The target is a PemK/MazF family toxin from a type II toxin-antitoxin system of Nocardia, or possibly one domain of it. The site is a stretch of beta strands and adjoining loops, where hydrophobic side chains mix with polar and charged ones.

Target sequence: MPEPSQQGQIWAATSRLSGRRATVVLLDSDVVIRSRPMLVVAPVHEAREVPSRHQLLTVAMATGTEVVALYDIAIVAKNTLTEQLGTLPPDVLERVKIGLRARFDL

The binder is an antibody Fv, starting from: VH: QVQLVQSGAEVKKPGASVKVSCKASGYTFVNLASHWVRQAPGQGLEWMGYIVLDDGNTKYNEKFRGKATMTSDTSASTAYMELSSLRSDDTAVYYCARLRLLNFDIRYWGQGTTVTVSS VL: DIVMTQSPSTLSASVGDRVTITCKASQDIYSSLAWYQQKPGKAPKLLISDASTLESGVPSRFSGSGSGTEFTLTISSLQPDDFATYFCQQSRDALWTFGQGTKLEIK

Computed backbone of the complex, before any changes:
């Protein structure tokens, strides 16, 4: 049974309120992901659904019309992550890191 | 466009093994989970499991644990599934498939690989 | 496991008929349900996602409805190309399960 283990992994997370699944990217370092029960994630959204004011805090995914939404960062319980959907390509993950540096002025 | 091209049909004797391949083209296959689904003759579809090619993480339907072994070759954009200790009831069409990230449905299917196990 | 039960198993109909296929889930799957069409010797083709969203290129005579545990696929006016087997599939959790299929045959 796979468990969350690496930054940039893409997982399905189950909403405790609605029971619906959401697609999230793991943002924490590998050490944090492996050791902590609560993880910092960014949701994946359709690019066309992104509010115009947030366009600079998105990273396009290689899959077509989806973006990593760095404007909508959240914390989820690791045990809600039930299925690994994939991983970000290295170049996309690097752009996510650049976006996080920009978001937090680092 | 994503295309999934599978290896050709196989005829095997009971007790043998078979390895089915699924090569992706059209975008980076290694980023997304590759799923396997089987369909016995005249039957419905059964999900067998997935492999994420980039990190090698797998999840198996417990029904197929020990029967199926999923592996990958990231440099070839290819997922593999090996079926061991073949029996006549392993005769089926085996599909590789990929879901869409936001809908969790199976948008992309390989053409299927027919495995026939006969004595 | 979430068990998906389709009815009927076989449906005989004529061109122009309105047909309805039902899929029941053994537990709440919200709207996480897809419908597939499969013709002999071919891979399944996605028709409807998220219970009711029609896929691009699928004729508008196909529609899906339902939520929770009961779902319906409707073909409003059956065409010759629609004679095939139809499957529902839940994607609420990682252990995907499919209905047993409904074979739609020409009367």
């Amino acid at each position: 049974m796979p468990e969350p283990s690496q930054q940039g992994q893409i997982w399905a997370a189950t909403s405790r309120l609605s029971g619906r699944r959401a697609t999230v990217v793991l943002l924490d370092s590998d050490v944090v992901i492996r050791s902590r029960p609560m993880l910092v994630v960014a949701p994946v959204h359709e690019a066309r659904e992104v509010p115009s004011r947030h366009q600079l805090l998105t990273v396009a995914m290689a899959t077509g019309t989806e973006v990593v939404a760095l404007y909508d960062i959240a914390i989820v319980a690791k045990n809600t992550l039930t299925e690994q959907l994939g991983t970000l390509p290295p170049d996309v993950l690097e752009r996510v890191k650049i976006g996080l540096r920009a978001r937090f002025d680092l | 466009q994503v295309q999934l091209v599978q290896s050709g049909a196989e005829v095997k004797k009971p007790g043998a093994s078979v390895k089915v391949s699924c090569k992706a083209s059209g975008y980076t296959f290694v980023n997304l989970a590759s799923h396997w689904v089987r369909q016995a003759p005249g039957q419905g579809l059964e999900w067998m499991g997935y492999i994420v090619l980039d990190d090698g993480n797998t999840k198996y339907n417990e029904k197929f644990r020990g029967k199926a072994t999923m592996t990958s070759d990231t440099s070839a954009s290819t997922a593999y599934m090996e079926l061991s200790s073949l029996r006549s009831d392993d005769t089926a069409v085996y599909y590789c498939a990929r879901l869409r990230l936001l809908n969790f449905d199976i948008r992309y299917w390989g053409q299927g690989t027919t495995v026939t196990v006969s004595s | 496991d979430i068990v998906m039960t389709q009815s009927p198993s076989t449906l005989s109909a004529s061109v122009g008929d309105r047909v309805t296929i039902t899929c029941k889930a053994s537990q709440d799957i919200y709207s996480s349900l897809a419908w597939y069409q499969q013709k002999p010797g071919k891979a399944p083709k996605l028709l409807i996602s998220d219970a009711s969203t029609l896929e691009s290129g699928v004729p508008s005579r196909f529609s899906g409805s339902g939520s929770g545990t009961e779902f319906t696929l409707t073909i409003s006016s059956l065409q010759p190309d629609d004679f095939a087997t139809y499957f529902c599939q839940q994607s609420r959790d990682a252990l995907w399960t499919f209905g047993q299929g409904t074979k739609l045959e020409i009367k």

Antibody residues are marked HC (heavy chain) or LC (light chain) and numbered sequentially along each chain, while unmarked residues are the target's. Each mutant is built on and compared with the reference, the best design so far. All structures and outcomes here are computed predictions, plausible but untested by experiment.

## HC D55E

Lengthening an acid in CDR-H2 with HC D55E gives a mutant that is inferior by the score. HC Glu55 keeps the aspartate's hydrogen bonds to Gln9 and Gln84, packs against Gln9 and also bonds to Thr87. However, HC Asp54 loses its own bond to Thr87, HC Tyr50 stops packing against Gln84, and HC Lys59 leaves Pro2. The extra reach may unsettle the loop.

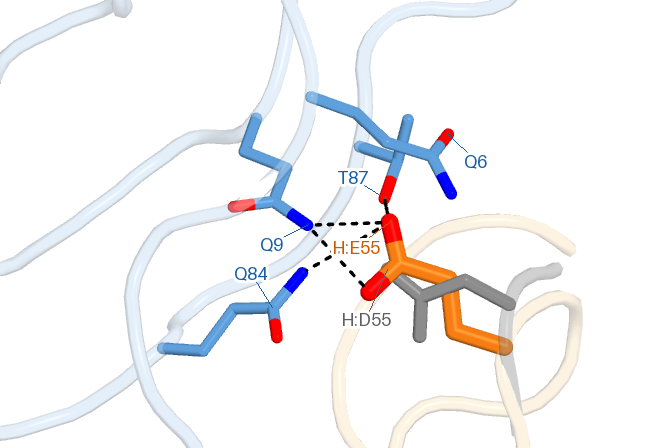
HC D55E, with the old side chain gray, the new one orange, and target residues Gln9, Gln84 and Thr87 blue. Throughout, dashed lines are the polar contacts of just the one model drawn; only those that persist from model to model count as bonds in the text.

## HC A33V/T58I/F104L

HC A33V/T58I/F104L is far inferior by the score. In the reference, HC Ala33 pairs backbone to backbone with Leu85, HC Thr58 grazes Pro2, and HC Phe104 lies against Ala12, Arg21 and Leu85. The mutant cannot be placed reliably on the target, so its contacts are unknown. A branched valine might crowd the backbone pairing, but no substitution can be singled out.

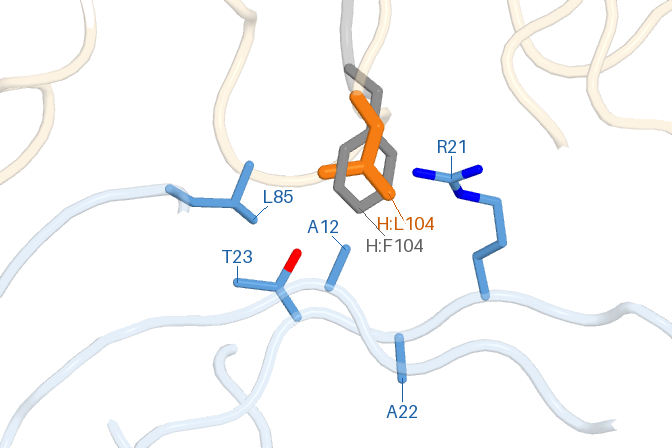
HC F104L beside Ala12, Arg21 and Leu85.

## HC V52A

By the score, HC V52A is inferior to the reference. In CDR-H2, HC Val52 rests on Gln84 and Gly86. Alanine reaches only Gln84, and the bond from HC Asp54 to Thr87 disappears, suggesting that valine's bulk helps seat the loop.

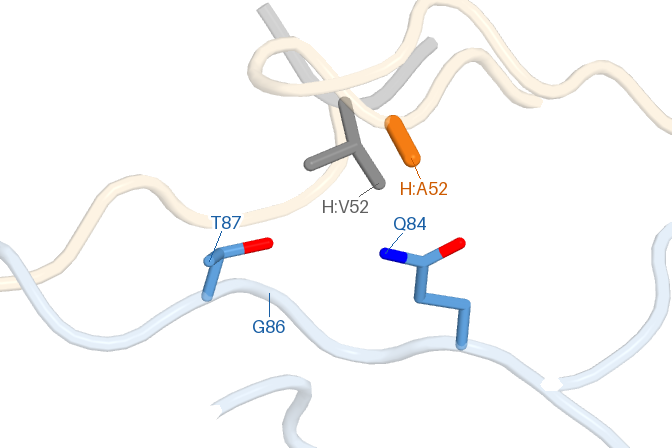
HC V52A with Gln84, Gly86 and Thr87.

## HC Y27D/D55N/L102D

The mutant HC Y27D/D55N/L102D scores as inferior. HC Asp27 gives up the tyrosine's contact with Thr63, and HC Asn55 bonds to Gln84 but no longer to Gln9. In CDR-H3, HC Asp102 replaces a neutral leucine with a negative charge near Glu46, Glu49 and Glu66. Repulsion is a plausible cost, despite a new salt bridge from HC Arg100 to Glu46, though the other substitutions may contribute.

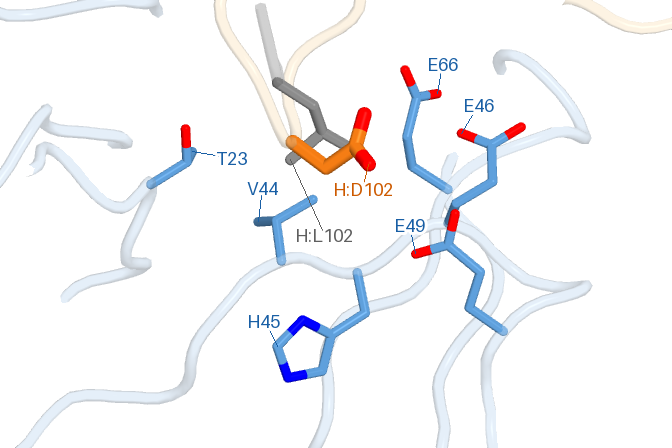
HC L102D among Val44, His45, Glu46, Glu49 and Glu66.

## HC V30A/L32Y/F104R

Combining HC V30A/L32Y/F104R also yields an inferior score. HC Ala30 loses a faint contact with Thr87, while HC Tyr32 meets Thr63 as the leucine did. HC Arg104 retains the phenylalanine's packing partners and forms a salt bridge with Glu83, but it puts positive charge beside Arg21. That may offset the bridge, although its effect is not isolated here.

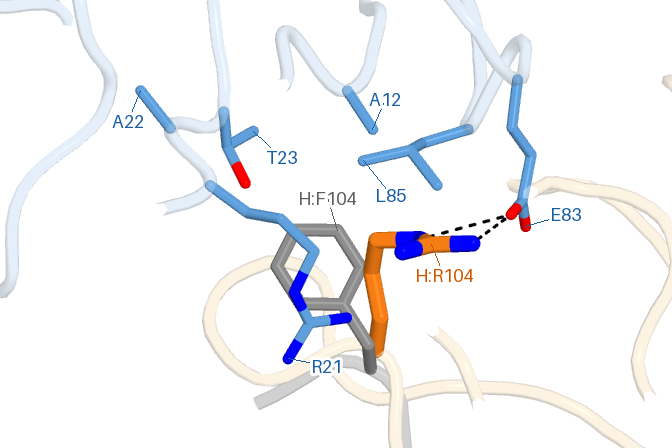
HC F104R near Ala12, Arg21, Glu83 and Leu85.

## LC Y30F

LC Y30F scores about level with the reference and is not kept. Phenylalanine covers Ser18 and Gly19 just as tyrosine does, so the hydroxyl at this CDR-L1 position appears dispensable.

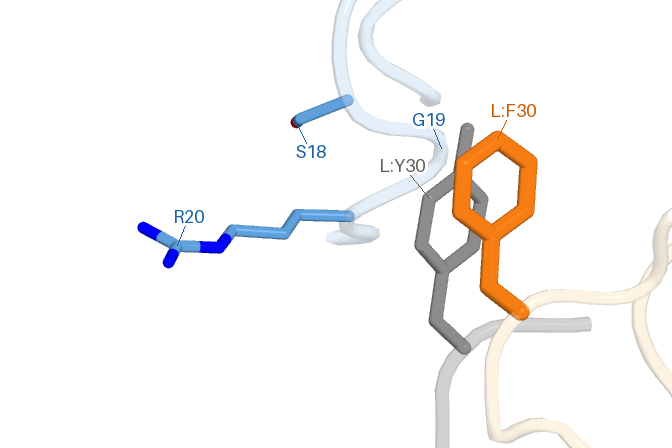
LC Y30F next to Ser18, Gly19 and Arg20.

## HC D55N

On its own, HC D55N leaves the score essentially unchanged, and the reference stands. The amide keeps the bond to Gln84 but drops the one to Gln9, and nearby packing against Gln84, Gly86 and Pro2 thins. The charge seems unnecessary, which points toward the other substitutions as the trouble in HC Y27D/D55N/L102D.

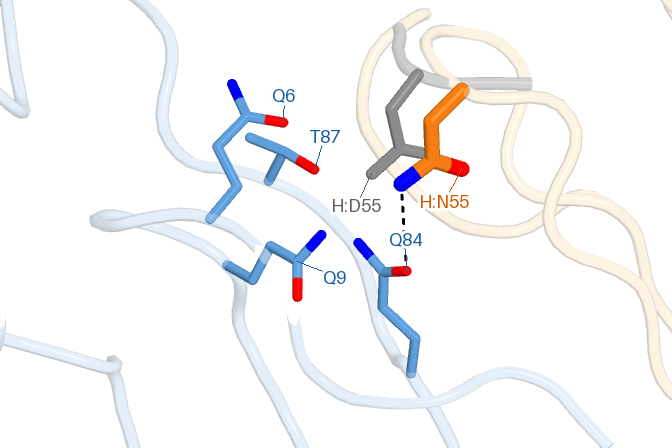
HC D55N with Gln9, Gln84 and Thr87.

## HC N103S

HC N103S is superior by the score and becomes the reference. Neither asparagine nor serine holds a lasting contact with the target from this CDR-H3 position, and the only gain is HC Asn31 packing against Thr87. The contacts do not readily explain the result.

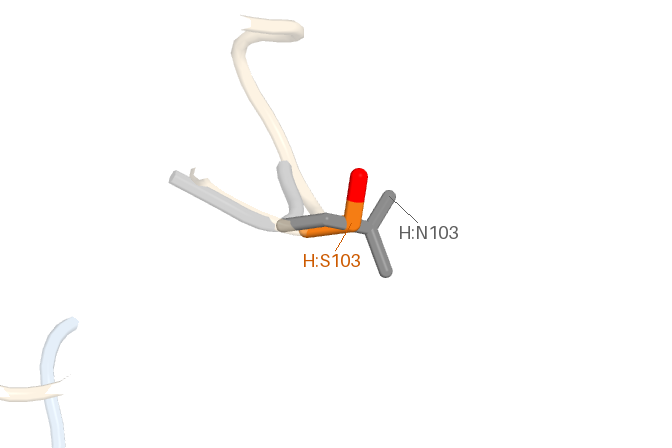
HC N103S, with no target residue close enough to draw.

## HC F104L and LC S32Y/W96K

Together, HC F104L and LC S32Y/W96K make a mutant that is superior by the score, and all are carried forward. HC Leu104 stays on Arg21 and Leu85 but lets go of Ala12. Where LC Ser32 had no stable partner, LC Tyr32 lies against Arg21 and hydrogen-bonds to its backbone. LC Lys96 turns the tryptophan's glancing contact with Glu83 into a salt bridge.

The backbone of HC Ser103 now bonds to Arg21 too, while HC Tyr50 leaves Glu83 and HC Leu99 leaves Leu85. Closer engagement of Arg21 and Glu83 probably outweighs those losses, but the credit belongs to the set. Since HC F104L is tolerated here, HC A33V or T58I looks more suspect in the earlier mutant that shared it.

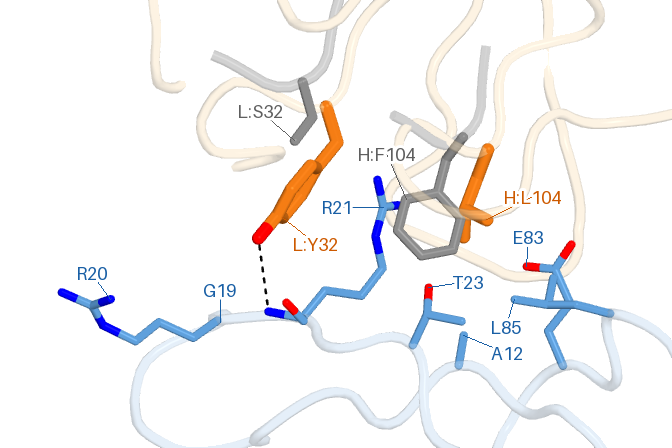
HC F104L and LC S32Y around Ala12, Arg21, Glu83 and Leu85.

## HC L32Y and LC Y30S/A94L

Against the new reference, HC L32Y with LC Y30S/A94L is inferior by the score. HC Tyr32 trades the leucine's contact with Thr63 for Ile10, LC Ser30 loses the ring's hold on Ser18 and Gly19, and LC Leu94 touches Glu83 as alanine did. The HC Leu102 backbone gains a bond to Arg21, while HC Asp54 loses its bond to Thr87. The missing light-chain ring is one possible cause.

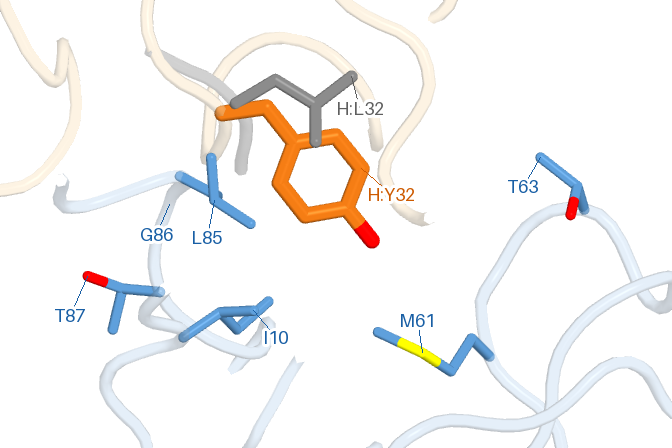
HC L32Y near Ile10, Met61 and Thr63.

## HC L102E

The single substitution HC L102E proves inferior by the score. HC Leu102 spreads across Val44, His45, Glu46 and Glu66. Glutamate exchanges that packing for a hydrogen bond to the Glu46 backbone and sits near the charges of Glu46 and Glu49. As the earlier aspartate suggested, this acidic patch seems a poor home for another acid.

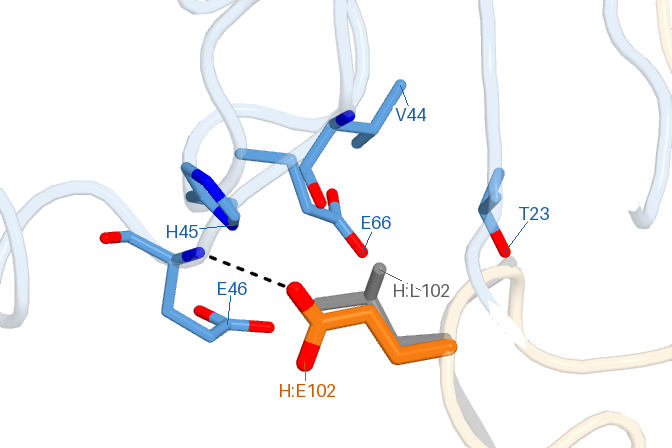
HC L102E facing Val44, His45, Glu46 and Glu66.

## HC L101H

One position earlier, HC L101H is likewise inferior by the score. The backbone bond to Thr23 survives, and histidine touches and hydrogen-bonds to Glu66, but the leucine's packing against Met61, Thr63 and Leu85 is gone. A polar contact apparently cannot replace a good fit on this largely hydrophobic surface.

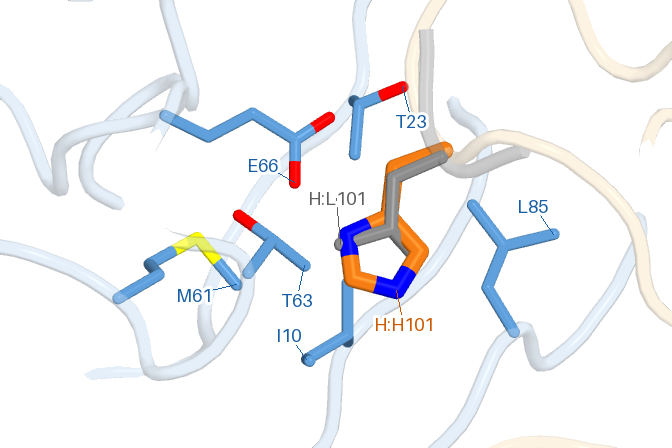
HC L101H among Thr23, Met61, Thr63, Glu66 and Leu85.

## LC S31D

With LC S31D the score hardly moves, so the reference stays. LC Ser31 bonds to Arg20 in the starting design but has no persistent target contact in the current reference, and aspartate finds none either.

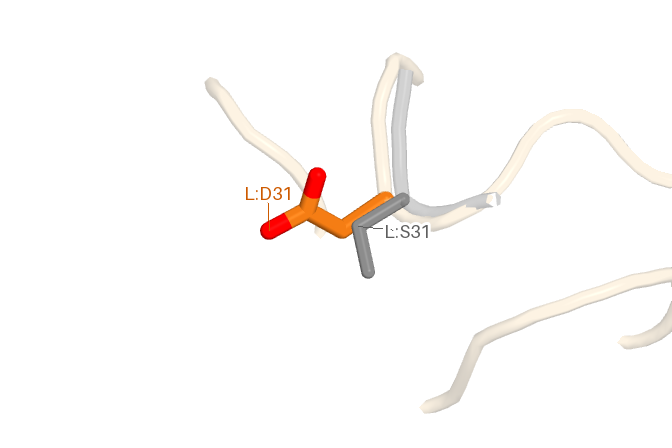
LC S31D, with no target residue near enough to show.

## HC D105G and LC S31D/R92Y

HC D105G plus LC S31D/R92Y scores on a par with the reference and is not adopted. HC Gly105 and LC Asp31, like the residues they replace, have no regular partner on the target. LC Tyr92 settles against Thr14, which the arginine only brushed, with no evident benefit.

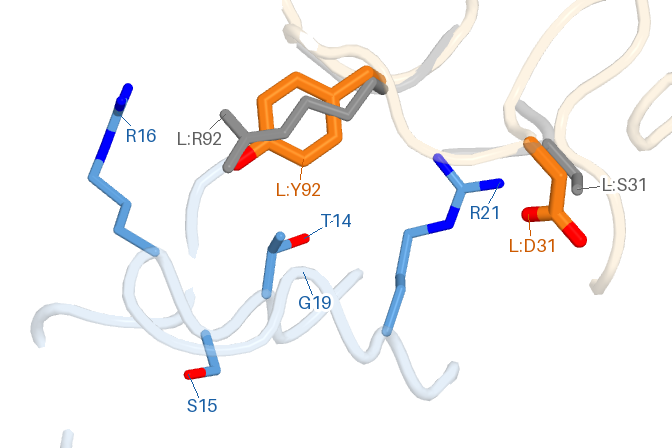
LC R92Y and LC S31D with Thr14, Arg16, Gly19 and Arg21.

## HC Y50L/L102I and LC Y32E

The score rates HC Y50L/L102I with LC Y32E as inferior. HC Leu50 only skims Gln84, losing the tyrosine's packing and its bond to the target backbone. HC Ile102 keeps the leucine's partners and adds a backbone bond to Arg21. LC Glu32 forms a salt bridge with Arg21 in place of the ring's contacts, and HC Ser103 loses its bond there. Removing the tyrosines may cost more than the charge pair returns, though other contacts shift too.

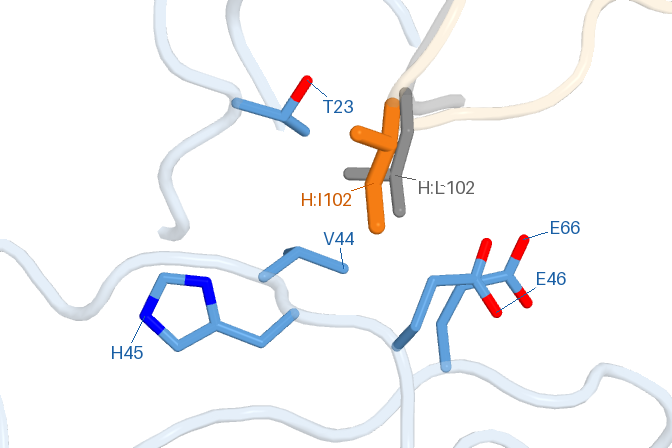
HC L102I beside Val44, His45, Glu46 and Glu66.

## HC N31V/A33N/H35Y

Changing CDR-H1 with HC N31V/A33N/H35Y produces an inferior score. The backbone pairing with Thr87 and Leu85 holds, HC Asn33 adds a bond to the Gln84 backbone, and HC Tyr35 bonds to Glu83, which histidine scarcely reached. But HC Val31 loses Pro89, and CDR-H2 sheds contacts with Gln84, Thr87 and Pro2. The larger side chains may displace that neighbouring loop.

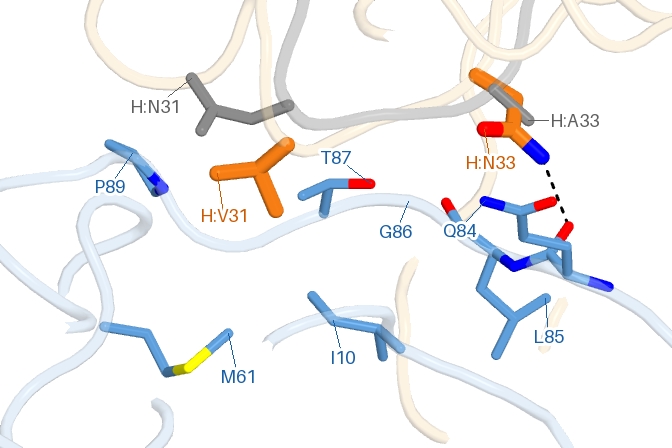
HC N31V and HC A33N along Gln84, Leu85, Thr87 and Pro89.

## HC S103G and LC Y32K/S91F

HC S103G with LC Y32K/S91F roughly ties the reference by the score and is set aside. HC Gly103 and LC Lys32 lose their predecessors' hydrogen bonds with Arg21, though the lysine still packs there and LC Phe91 preserves the serine's backbone bond. New contacts from HC Leu101 to Thr23 and Glu66, and from LC Tyr30 to Arg16, may compensate.

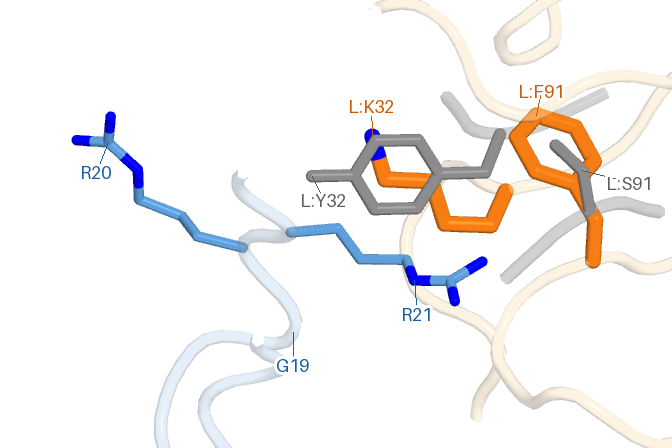
LC Y32K and LC S91F by Gly19, Arg20 and Arg21.

## HC D54N and LC S91T/R92N

No clear change in score follows HC D54N with LC S91T/R92N, and the reference is retained. HC Asn54 still touches Thr87, but the hydrogen bond passes to HC Asp55, which may cushion the change. LC Thr91 keeps the backbone bond to Arg21, and LC Asn92 is as peripheral as the arginine was.

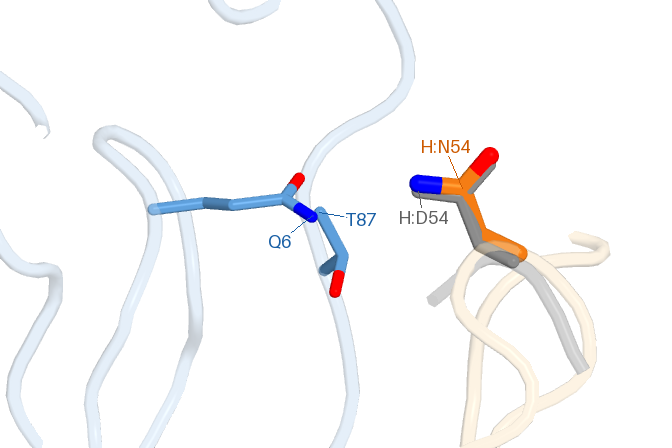
HC D54N with Gln6 and Thr87.

## What this target wants

The best design carries HC N103S/F104L and LC S32Y/W96K. It is far superior to the start by the score, and its interface is predicted with confidence.

Final sequence: VH: QVQLVQSGAEVKKPGASVKVSCKASGYTFVNLASHWVRQAPGQGLEWMGYIVLDDGNTKYNEKFRGKATMTSDTSASTAYMELSSLRSDDTAVYYCARLRLLSLDIRYWGQGTTVTVSS VL: DIVMTQSPSTLSASVGDRVTITCKASQDIYSYLAWYQQKPGKAPKLLISDASTLESGVPSRFSGSGSGTEFTLTISSLQPDDFATYFCQQSRDALKTFGQGTKLEIK

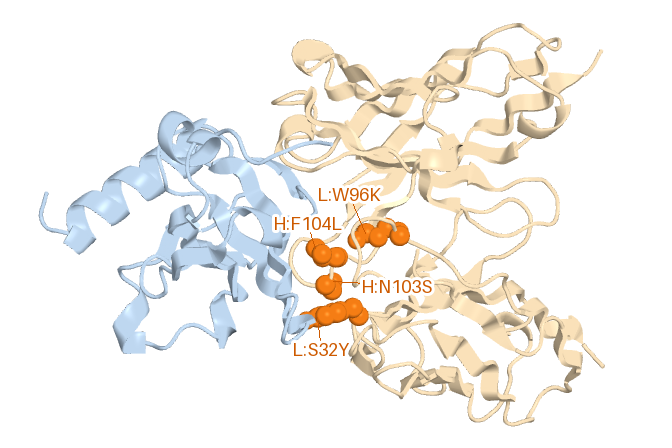
The final complex, with the target pale blue, the binder pale orange, and side chains that differ from the start as orange spheres.

The predictions favor a binder that pairs the backbone of HC Asn31 and HC Ala33 with Thr87 and Leu85, probably with a small side chain at HC position 33. Alongside, they favor HC Tyr50 and HC Val52 against Gln84, and a short aspartate or asparagine at HC position 55. In CDR-H3, they prefer leucine at HC position 101 for Met61, Thr63 and Leu85, leucine at HC position 102 for the surface around Val44, and serine over asparagine at HC position 103.

Around Arg21 and Glu83, the favored set is a hydrophobic HC Leu104, an aromatic LC Tyr32 and a positive LC Lys96, supported only as a group. Either tyrosine or phenylalanine serves at LC position 30, and LC positions 31, 91 and 92 appear permissive.

The predictions argue against acids at HC position 102, histidine at HC position 101, glutamate at HC position 55 and trimming HC Val52. More broadly, they tend to disfavor a new hydrogen bond or salt bridge that takes the place of a side chain's existing packing.